Engineer: The target is 3-hydroxyacyl-CoA dehydrogenase from Micrococcaceae: MRALARTIAQAAVEVLAGTRPVQQLSRTLDPGCLAALQHRAALTRAHAASVQGGQSRLHRSPMVRSVHLCAVTDGVYEASLVVSEELRSRAVAMRLEGNNGAWKVTALEIG

The starting antibody Fv, numbered sequentially along each chain, is: VH: QVQLVQSGAEVKKPGASVKVSCKAFGYTFTSNFIHWVRQAPGQGLEWVGFIYPTFGSTNYAQKFQGRVTMTRDTSISTAYMELSRLRSDDTAVYYCARYNLSIEALDIWGQGTMVTVSS VL: DIQMTQSPSSVSASVGDRVTIACRASESIENELNWYQQRPGKAPQLLIYAASKLHSGVPSRFSGSGSGTDFTLTINSLQPEDFATYYCQQDESDQLTFGGGTKLEIK

Folding the sequences together gives this model.
């Protein structure tokens, strides 16, 4: 479960950085989380464009620095992660729900 | 039935590369990690790394970093492990195994692929 | 990396005996320990996950216990098919590690 949470958190931060297409998360994030991540990625690109010389240069792969995982109940986990980028760290919180061996993110917050 | 079927045995010279395949049957390939584990003759199990097929994200054991590449083709439910700059101590049986996220263990193993590196 | 130390490296026993195999982690892994059986010439098979939970189809003569750093696999009333090598494996970190194995042989 920790490995899945790390992998998802890194992928989600890469989407915000513009280095991973959001569609790659379409089977892992529920539709609400996917839409919210896509919308925030668009806002992040718009903000970066408004500062021009500050165009996102987050070409280095983000690194997950810590993972805290809690089993809420059978088939439900919550994770808190810290993901480092070149110049900053982001907090990531997620809820993972399992159904017949398939796991989906049903809540996702990225700082 | 759930199974992993690996490519056949390989004989290589030092300095070459080898690419082993692992085809999944009977489950949703993209729902679980694929791990690679090797076993030198008469020795124990050694973890090589994993791939998450949905993203293609990988994590390698430190000793293989820079020499191993794990890939997949989701259209044919197949994972690959390529090991480069082979040396004689890479001679081993290479297994792929499914990491079942519901139980957090390697619950299905391929039959193994013998890779022999000899000069 | 978390090192897993298994003991003994080998054990001789007779059919019907009780055998205990130990596994120690270099740091706490809570209950994130799995046990595998490998018969000669075969791929490993999962026996126990989460330190103590029997995998589907595993006979009840197998049991696992422990938490933190010290774990045991117990086989009650050994059968001829139980003569194999047993490996523990930690799952607490993304760098999975196996114990060195314990070979169980017929006395």
């Amino acid at each position: 479960m920790r490995a899945l949470a790390r992998t998802i958190a890194q992928a989600a931060v890469e989407v915000l950085a513009g280095t991973r297409p959001v569609q790659q998360l379409s089977r892992t994030l529920d539709p609400g989380c996917l839409a919210a991540l896509q919308h925030r990625a668009a806002l992040t690109r718009a903000h970066a464009a408004s500062v021009q010389g500050g165009q996102s240069r987050l070409h280095r792969s983000p690194m997950v620095r810590s993972v805290h995982l809690c089993a809420v109940t059978d088939g439900v986990y919550e994770a808190s992660l810290v993901v480092s980028e070149e110049l900053r760290s982001r907090a990531v919180a997620m809820r993972l729900e399992g159904n017949n061996g398939a796991w989906k993110v049903t809540a996702l917050e990225i700082g | 039935q759930v199974q992993l079927v690996q490519s056949g045995a390989e004989v290589k010279k030092p300095g070459a590369s080898v690419k082993v395949s692992c085809k999944a049957f009977g489950y949703t390939f993209t729902s679980n990690f694929i791990h690679w584990v090797r076993q030198a003759p008469g020795q124990g199990l050694e973890w090589v790394g994993f791939i998450y097929p949905t993203f293609g994200s990988t994590n390698y054991a430190q000793k293989f970093q820079g020499r191993v590449t794990m890939t997949r083709d989701t259209s044919i439910s197949t994972a690959y492990m390529e090991l480069s700059r082979l040396r004689s101590d890479d001679t081993a049986v290479y297994y792929c195994a499914r990491y079942n996220l519901s139980i957090e263990a390697l619950d299905i193993w391929g039959q193994g692929t013998m890779v022999t590196v000899s000069s | 990396d978390i090192q897993m130390t298994q003991s003994p490296s080998s054990v001789s026993a007779s059919v019907g005996d009780r055998v205990t195999i130990a596994c120690r982690a270099s740091e706490s892994i809570e209950n994130e320990l799995n046990w595998y059986q490998q018969r000669p010439g075969k791929a490993p098979q999962l026996l126990i996950y989460a330190a103590s939970k029997l995998h589907s189809g595993v006979p009840s003569r197998f049991s696992g216990s422990g938490s933190g750093t010290d774990f045991t696999l117990t086989i009650n009333s050994l059968q001829p098919e139980d003569f194999a090598t047993y490996y523990c494996q930690q799952d607490e970190s993304d760098q999975l590690t196996f114990g060195g194995g314990t070979k169980l042989e017929i006395k």

Analyst: Every structure and binding outcome here is computed, not measured.

Engineer: The first design has L:E92R and L:D94E, with L: marking the light chain, H: the heavy, and no prefix the target. L:E92 grazes R2, while L:D94 rests against A3 and salt-bridges R6. Is predicted binding better, worse or the same?

Analyst: Better, so this becomes the running best. L:E94 keeps the aspartate's contacts. The L:R92 backbone hydrogen-bonds to R2, although two positive charges now sit close, and H:F55 loses contact with Q24. Neither substitution can be credited alone.

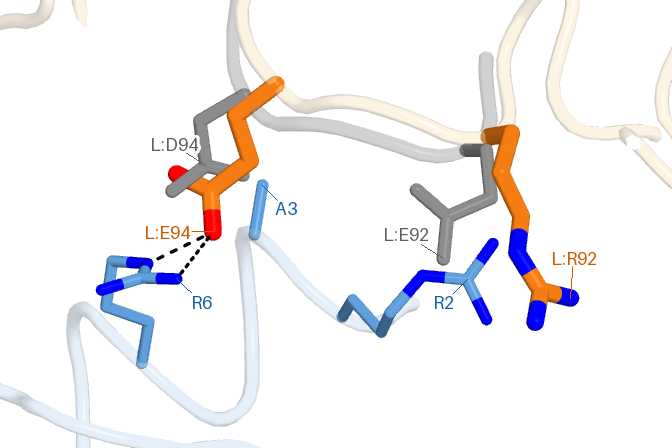
L:D94E and L:E92R beside R2, A3 and R6, with old side chains gray, new ones orange and target residues blue. Throughout, dashed lines are the polar contacts of just the one model drawn; the text follows the consensus of the predictions, so the two can differ.

Engineer: L:E32, in CDR-L1, salt-bridges R2. Would ordering L:E32H be expected to give me a better binder?

Analyst: No, a worse one. Histidine makes no steady contact, though H:F33 gains one with T7. Being mostly uncharged, histidine probably cannot replace the carboxylate opposite arginine.

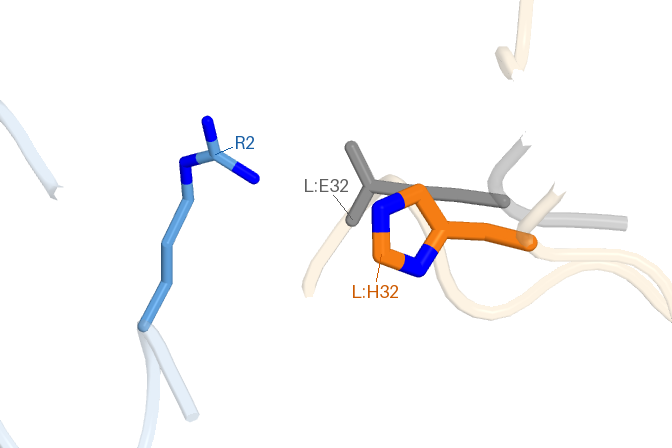
L:E32H beside target R2.

Engineer: H:F55, in CDR-H2, lies against T7, I8, A11, L25 and T28, and H:S102 brushes G101 and W103. With H:F55Y and H:S102I, does the design hold on more tightly?

Analyst: Seemingly not; its predicted grip loosens greatly. Tyrosine keeps the packing and hydrogen-bonds to T28 and, through its backbone, R20. Isoleucine settles against G101 and W103. These contacts don't explain the loss.

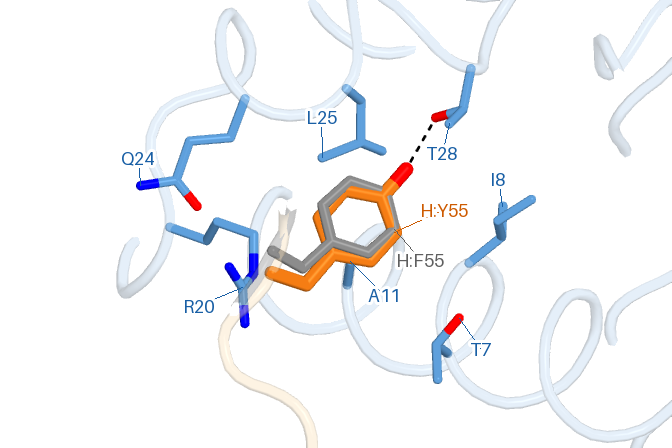
H:F55Y among target T7, I8, A11, R20, L25 and T28.

Engineer: Next are H:F55S, H:L101V and L:E32K. They replace that same ring, a CDR-H3 leucine touching L4 and W103, and the partner of R2. Weaker or stronger?

Analyst: Much weaker in the prediction, with no reliable placement on the target. Shrinking two hydrophobic side chains and putting lysine opposite arginine could each contribute.

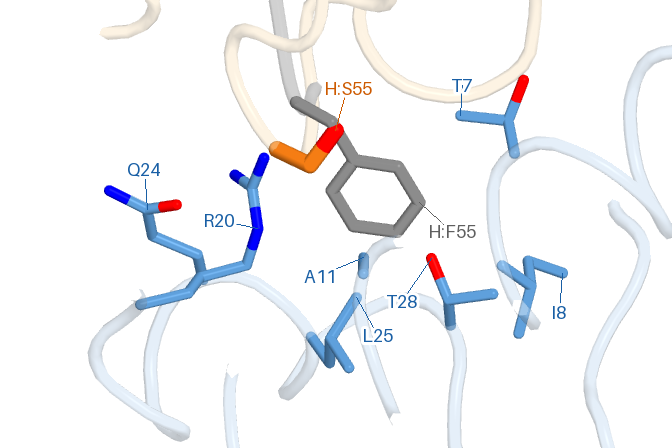
H:F55S with target T7, I8, A11, L25 and T28.

Engineer: L:E32Y alone replaces the glutamate paired with R2. Is its effect on modelled affinity enhancing, neutral or detrimental?

Analyst: Strongly detrimental, and the binding arrangement becomes uncertain. As with histidine, losing the negative charge probably hurts, and the larger ring may fit less well.

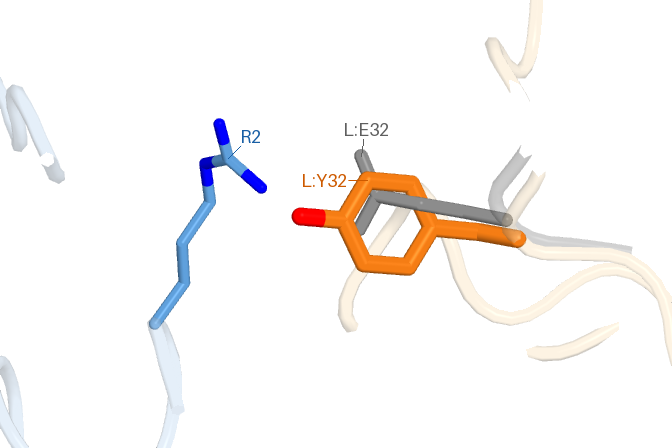
L:E32Y beside target R2.

Engineer: L:E94, in CDR-L3, touches A3 and salt-bridges R6. Would L:E94W be a gain or a loss for binding?

Analyst: A large predicted loss. Tryptophan lies against R6, V64 and V67, but the salt bridge goes, and both it and H:F50 lose A3. New contacts elsewhere with R2, R20 and Q24 apparently cannot compensate.

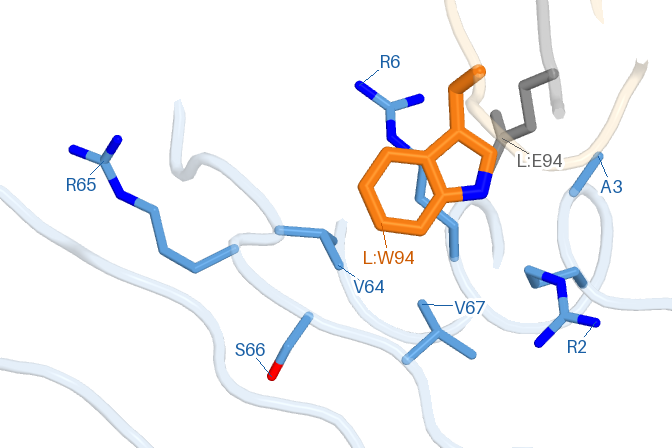
L:E94W with target A3, R6, V64 and V67.

Engineer: Take H:F55Y, L:R92Y and L:E94Q, whose current residues meet the I8 and L25 patch, R2 and R6, respectively. Is that better, worse or the same as the running best?

Analyst: It is predicted to be far worse, with no trustworthy pose to read contacts from. Glutamine cannot form the R6 salt bridge, which may matter, but the three effects cannot be separated.

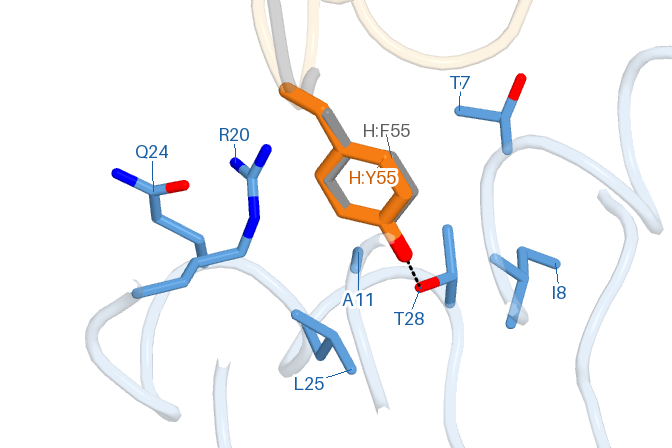
H:F55Y with target T7, I8, A11, L25 and T28.

Engineer: H:S57 touches T7, beside the patch under H:F55, and H:L101 touches L4 and W103. Would ordering H:F55H, H:S57K and H:L101I together give me a better binder?

Analyst: No, a far worse one is expected, and its position is unresolved. Histidine may be too polar for that patch, though lysine near R20 or the reshaped H:101 side chain could also cost.

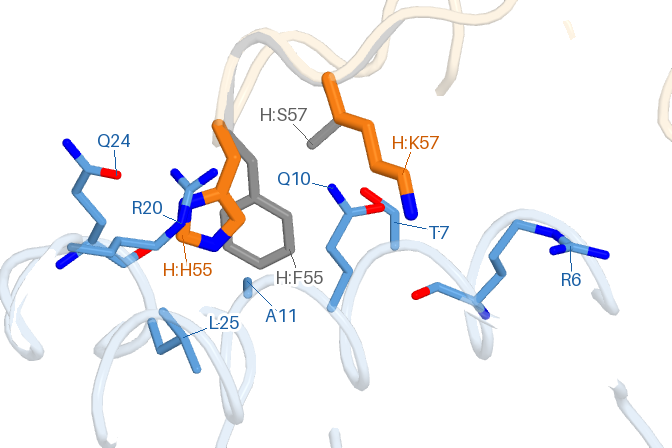
H:F55H and H:S57K, laid onto the earlier design's pose, near target T7, Q10, A11, R20 and L25.

Engineer: H:S57H alone replaces the serine resting on T7. Does this design hold on more tightly?

Analyst: Seemingly yes, by the prediction, and it becomes the running best. Histidine hydrogen-bonds to E14, R20 and both the backbone and side chain of T7, while fitting against Q10 and A11. H:F55 also gains packing with R20. The ring's donor and acceptor nitrogens probably reach partners that serine is too short for.

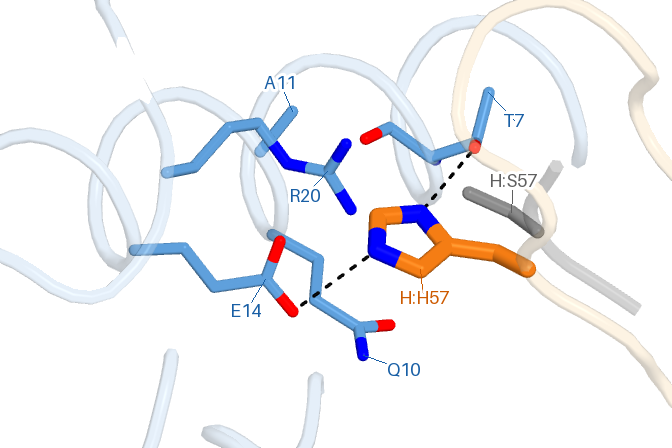
H:S57H among target T7, Q10, A11, E14 and R20.

Engineer: Now H:F55I, H:E104V and L:R92Y. H:F55 covers its patch, H:E104 hydrogen-bonds to the M1 backbone, and the L:R92 backbone bonds to R2. Weaker or stronger?

Analyst: Far weaker as modelled, with no dependable pose. Isoleucine lacks the broad aromatic face and valine cannot make glutamate's hydrogen bond, so either might contribute.

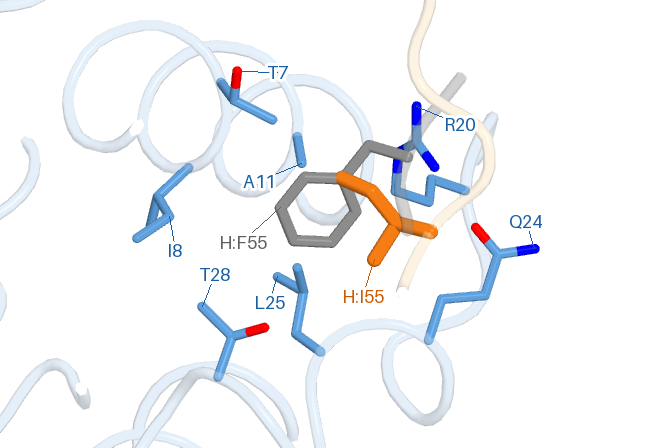
H:F55I with target T7, I8, A11, R20, L25 and T28.

Engineer: H:F33, in CDR-H1, sits against A3 and L4. Combine H:F33W with H:E104T and L:R92Q, at the partners of M1 and R2. How would you classify the effect on affinity?

Analyst: Severely detrimental in the prediction, which leaves the docking uncertain. Tryptophan may crowd the helix at A3 and L4, but its effect isn't isolated.

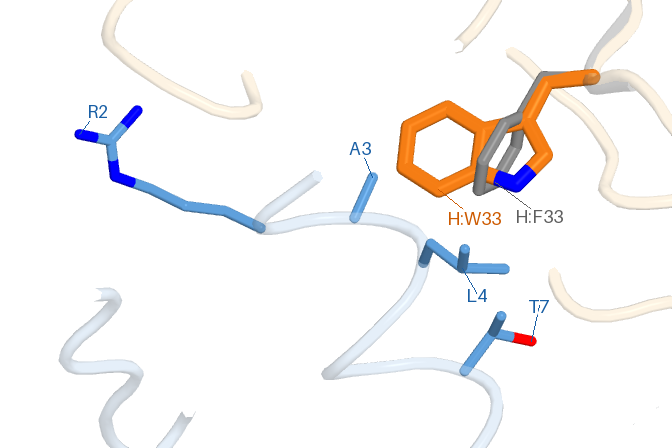
H:F33W, laid onto the earlier design's pose, near target R2, A3, L4 and T7.

Engineer: H:N32 has no steady contact, H:L101 touches L4 and W103, and L:D91 only skims R2. Would H:N32F, H:L101N and L:D91A be a gain or a loss?

Analyst: A predicted gain, and all three join the running best. H:F32 meets G101, H:N101 lies against M1 and L4, and L:A91 has no lasting contact. Nearby, H:S102 hydrogen-bonds to W103, H:E104 packs against M1, and H:F33 reaches T7. The heavy-chain loops may seat more closely, though no single substitution can claim that.

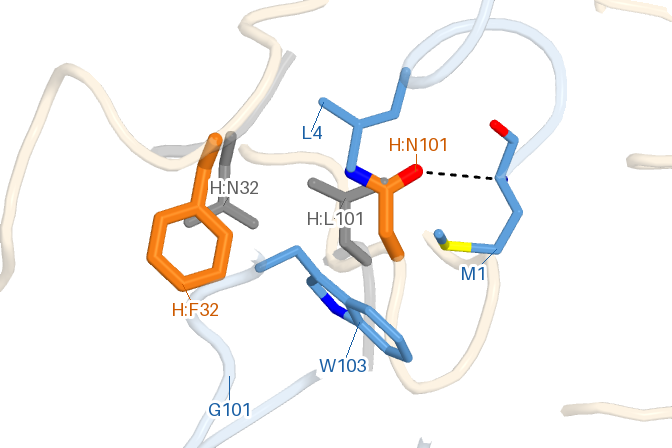
H:L101N and H:N32F with target M1, L4, G101 and W103.

Engineer: Consider H:T54D, H:H57T and L:R92K. H:T54 grazes Q24 and T28, H:H57 bonds to T7, E14 and R20, and L:R92 sits near R2. Better, worse or the same?

Analyst: Worse, as predicted. H:D54 touches R27 and hydrogen-bonds to T28, as H:Y52 now also does to T28, while L:K92 hardly meets R2. H:T57 merely touches T7, and H:F55 loses its R20 packing. Losing histidine's network plausibly outweighs the additions.

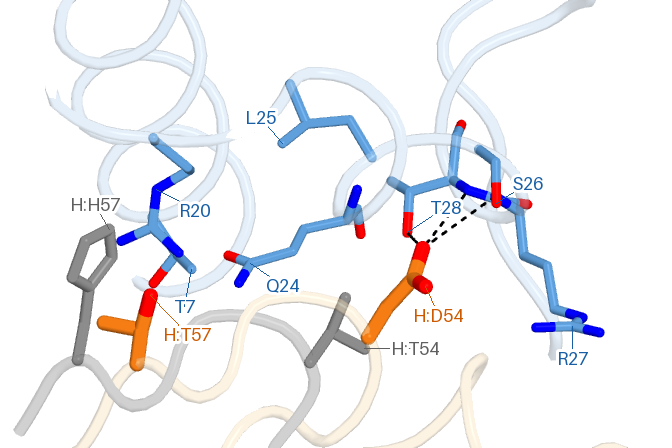
H:H57T and H:T54D with target T7, R20, Q24, R27 and T28.

Engineer: L:E32R and L:E94W replace the glutamates paired with R2 and R6. Would ordering these give me a better binder?

Analyst: No, the prediction is a far worse binder with no settled pose. Removing both acids and facing R2 with another arginine probably spoils the charge match, consistent with the single substitutions at these positions.

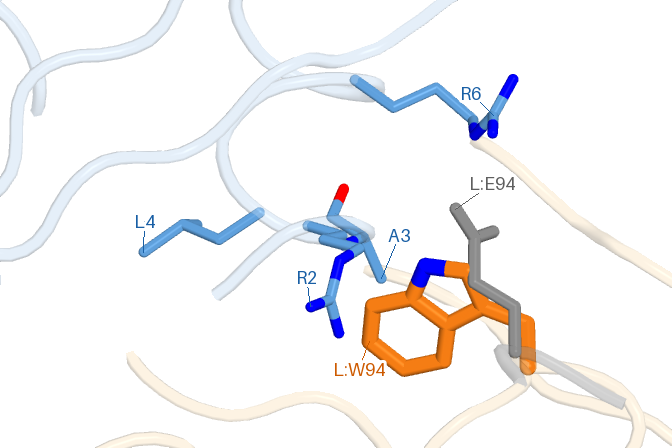
L:E94W, laid onto the earlier design's pose, near target R2, A3, L4 and R6.

Engineer: H:F33 now touches A3, L4 and T7, and H:H57 has its hydrogen-bond network. With H:F33Y and H:H57T, does the design hold on more tightly?

Analyst: Seemingly not; its computed grip loosens sharply. Tyrosine hydrogen-bonds to T7 and the backbones of A3 and L4, but threonine again keeps only a T7 contact. The lost network probably hurts, and burying a hydroxyl may add a cost.

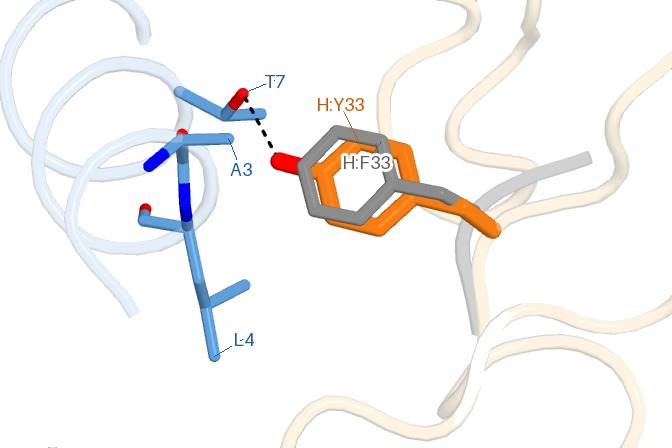
H:F33Y beside target A3, L4 and T7.

Engineer: Which design is best overall?

Analyst: The one carrying H:N32F, H:S57H, H:L101N, L:D91A, L:E92R and L:D94E. It is predicted to bind far better than the start, with a confidently modelled interface: VH: QVQLVQSGAEVKKPGASVKVSCKAFGYTFTSFFIHWVRQAPGQGLEWVGFIYPTFGHTNYAQKFQGRVTMTRDTSISTAYMELSRLRSDDTAVYYCARYNNSIEALDIWGQGTMVTVSS VL: DIQMTQSPSSVSASVGDRVTIACRASESIENELNWYQQRPGKAPQLLIYAASKLHSGVPSRFSGSGSGTDFTLTINSLQPEDFATYYCQQARSEQLTFGGGTKLEIK

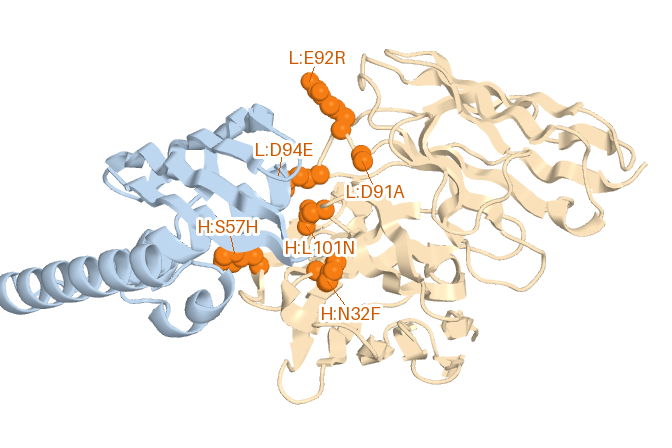
The final complex, with the target pale blue, the binder pale orange and side chains that differ from the start as orange spheres.

Engineer: What does this target want from a binder?

Analyst: The predictions favor aromatic side chains against its helices: H:F33, H:F50 and H:Y52 around A3, L4 and T7, and H:F55 across I8, A11 and L25. They favor histidine at H:57, linking T7, E14 and R20, and acids at L:32 and L:94 opposite R2 and R6. Those three preferences have the clearest support, from single substitutions. Around M1, G101 and W103, they favor phenylalanine at H:32 together with a polar CDR-H3 stretch of H:N101, H:S102 and H:E104.

They argue against neutralizing or reversing either light-chain acid, or shortening H:H57. Every design replacing H:F33 or H:F55 also fares far worse, though always alongside other substitutions. Even with added hydrogen bonds, the designs with tyrosine there fall behind, so phenylalanine is the safer choice at both.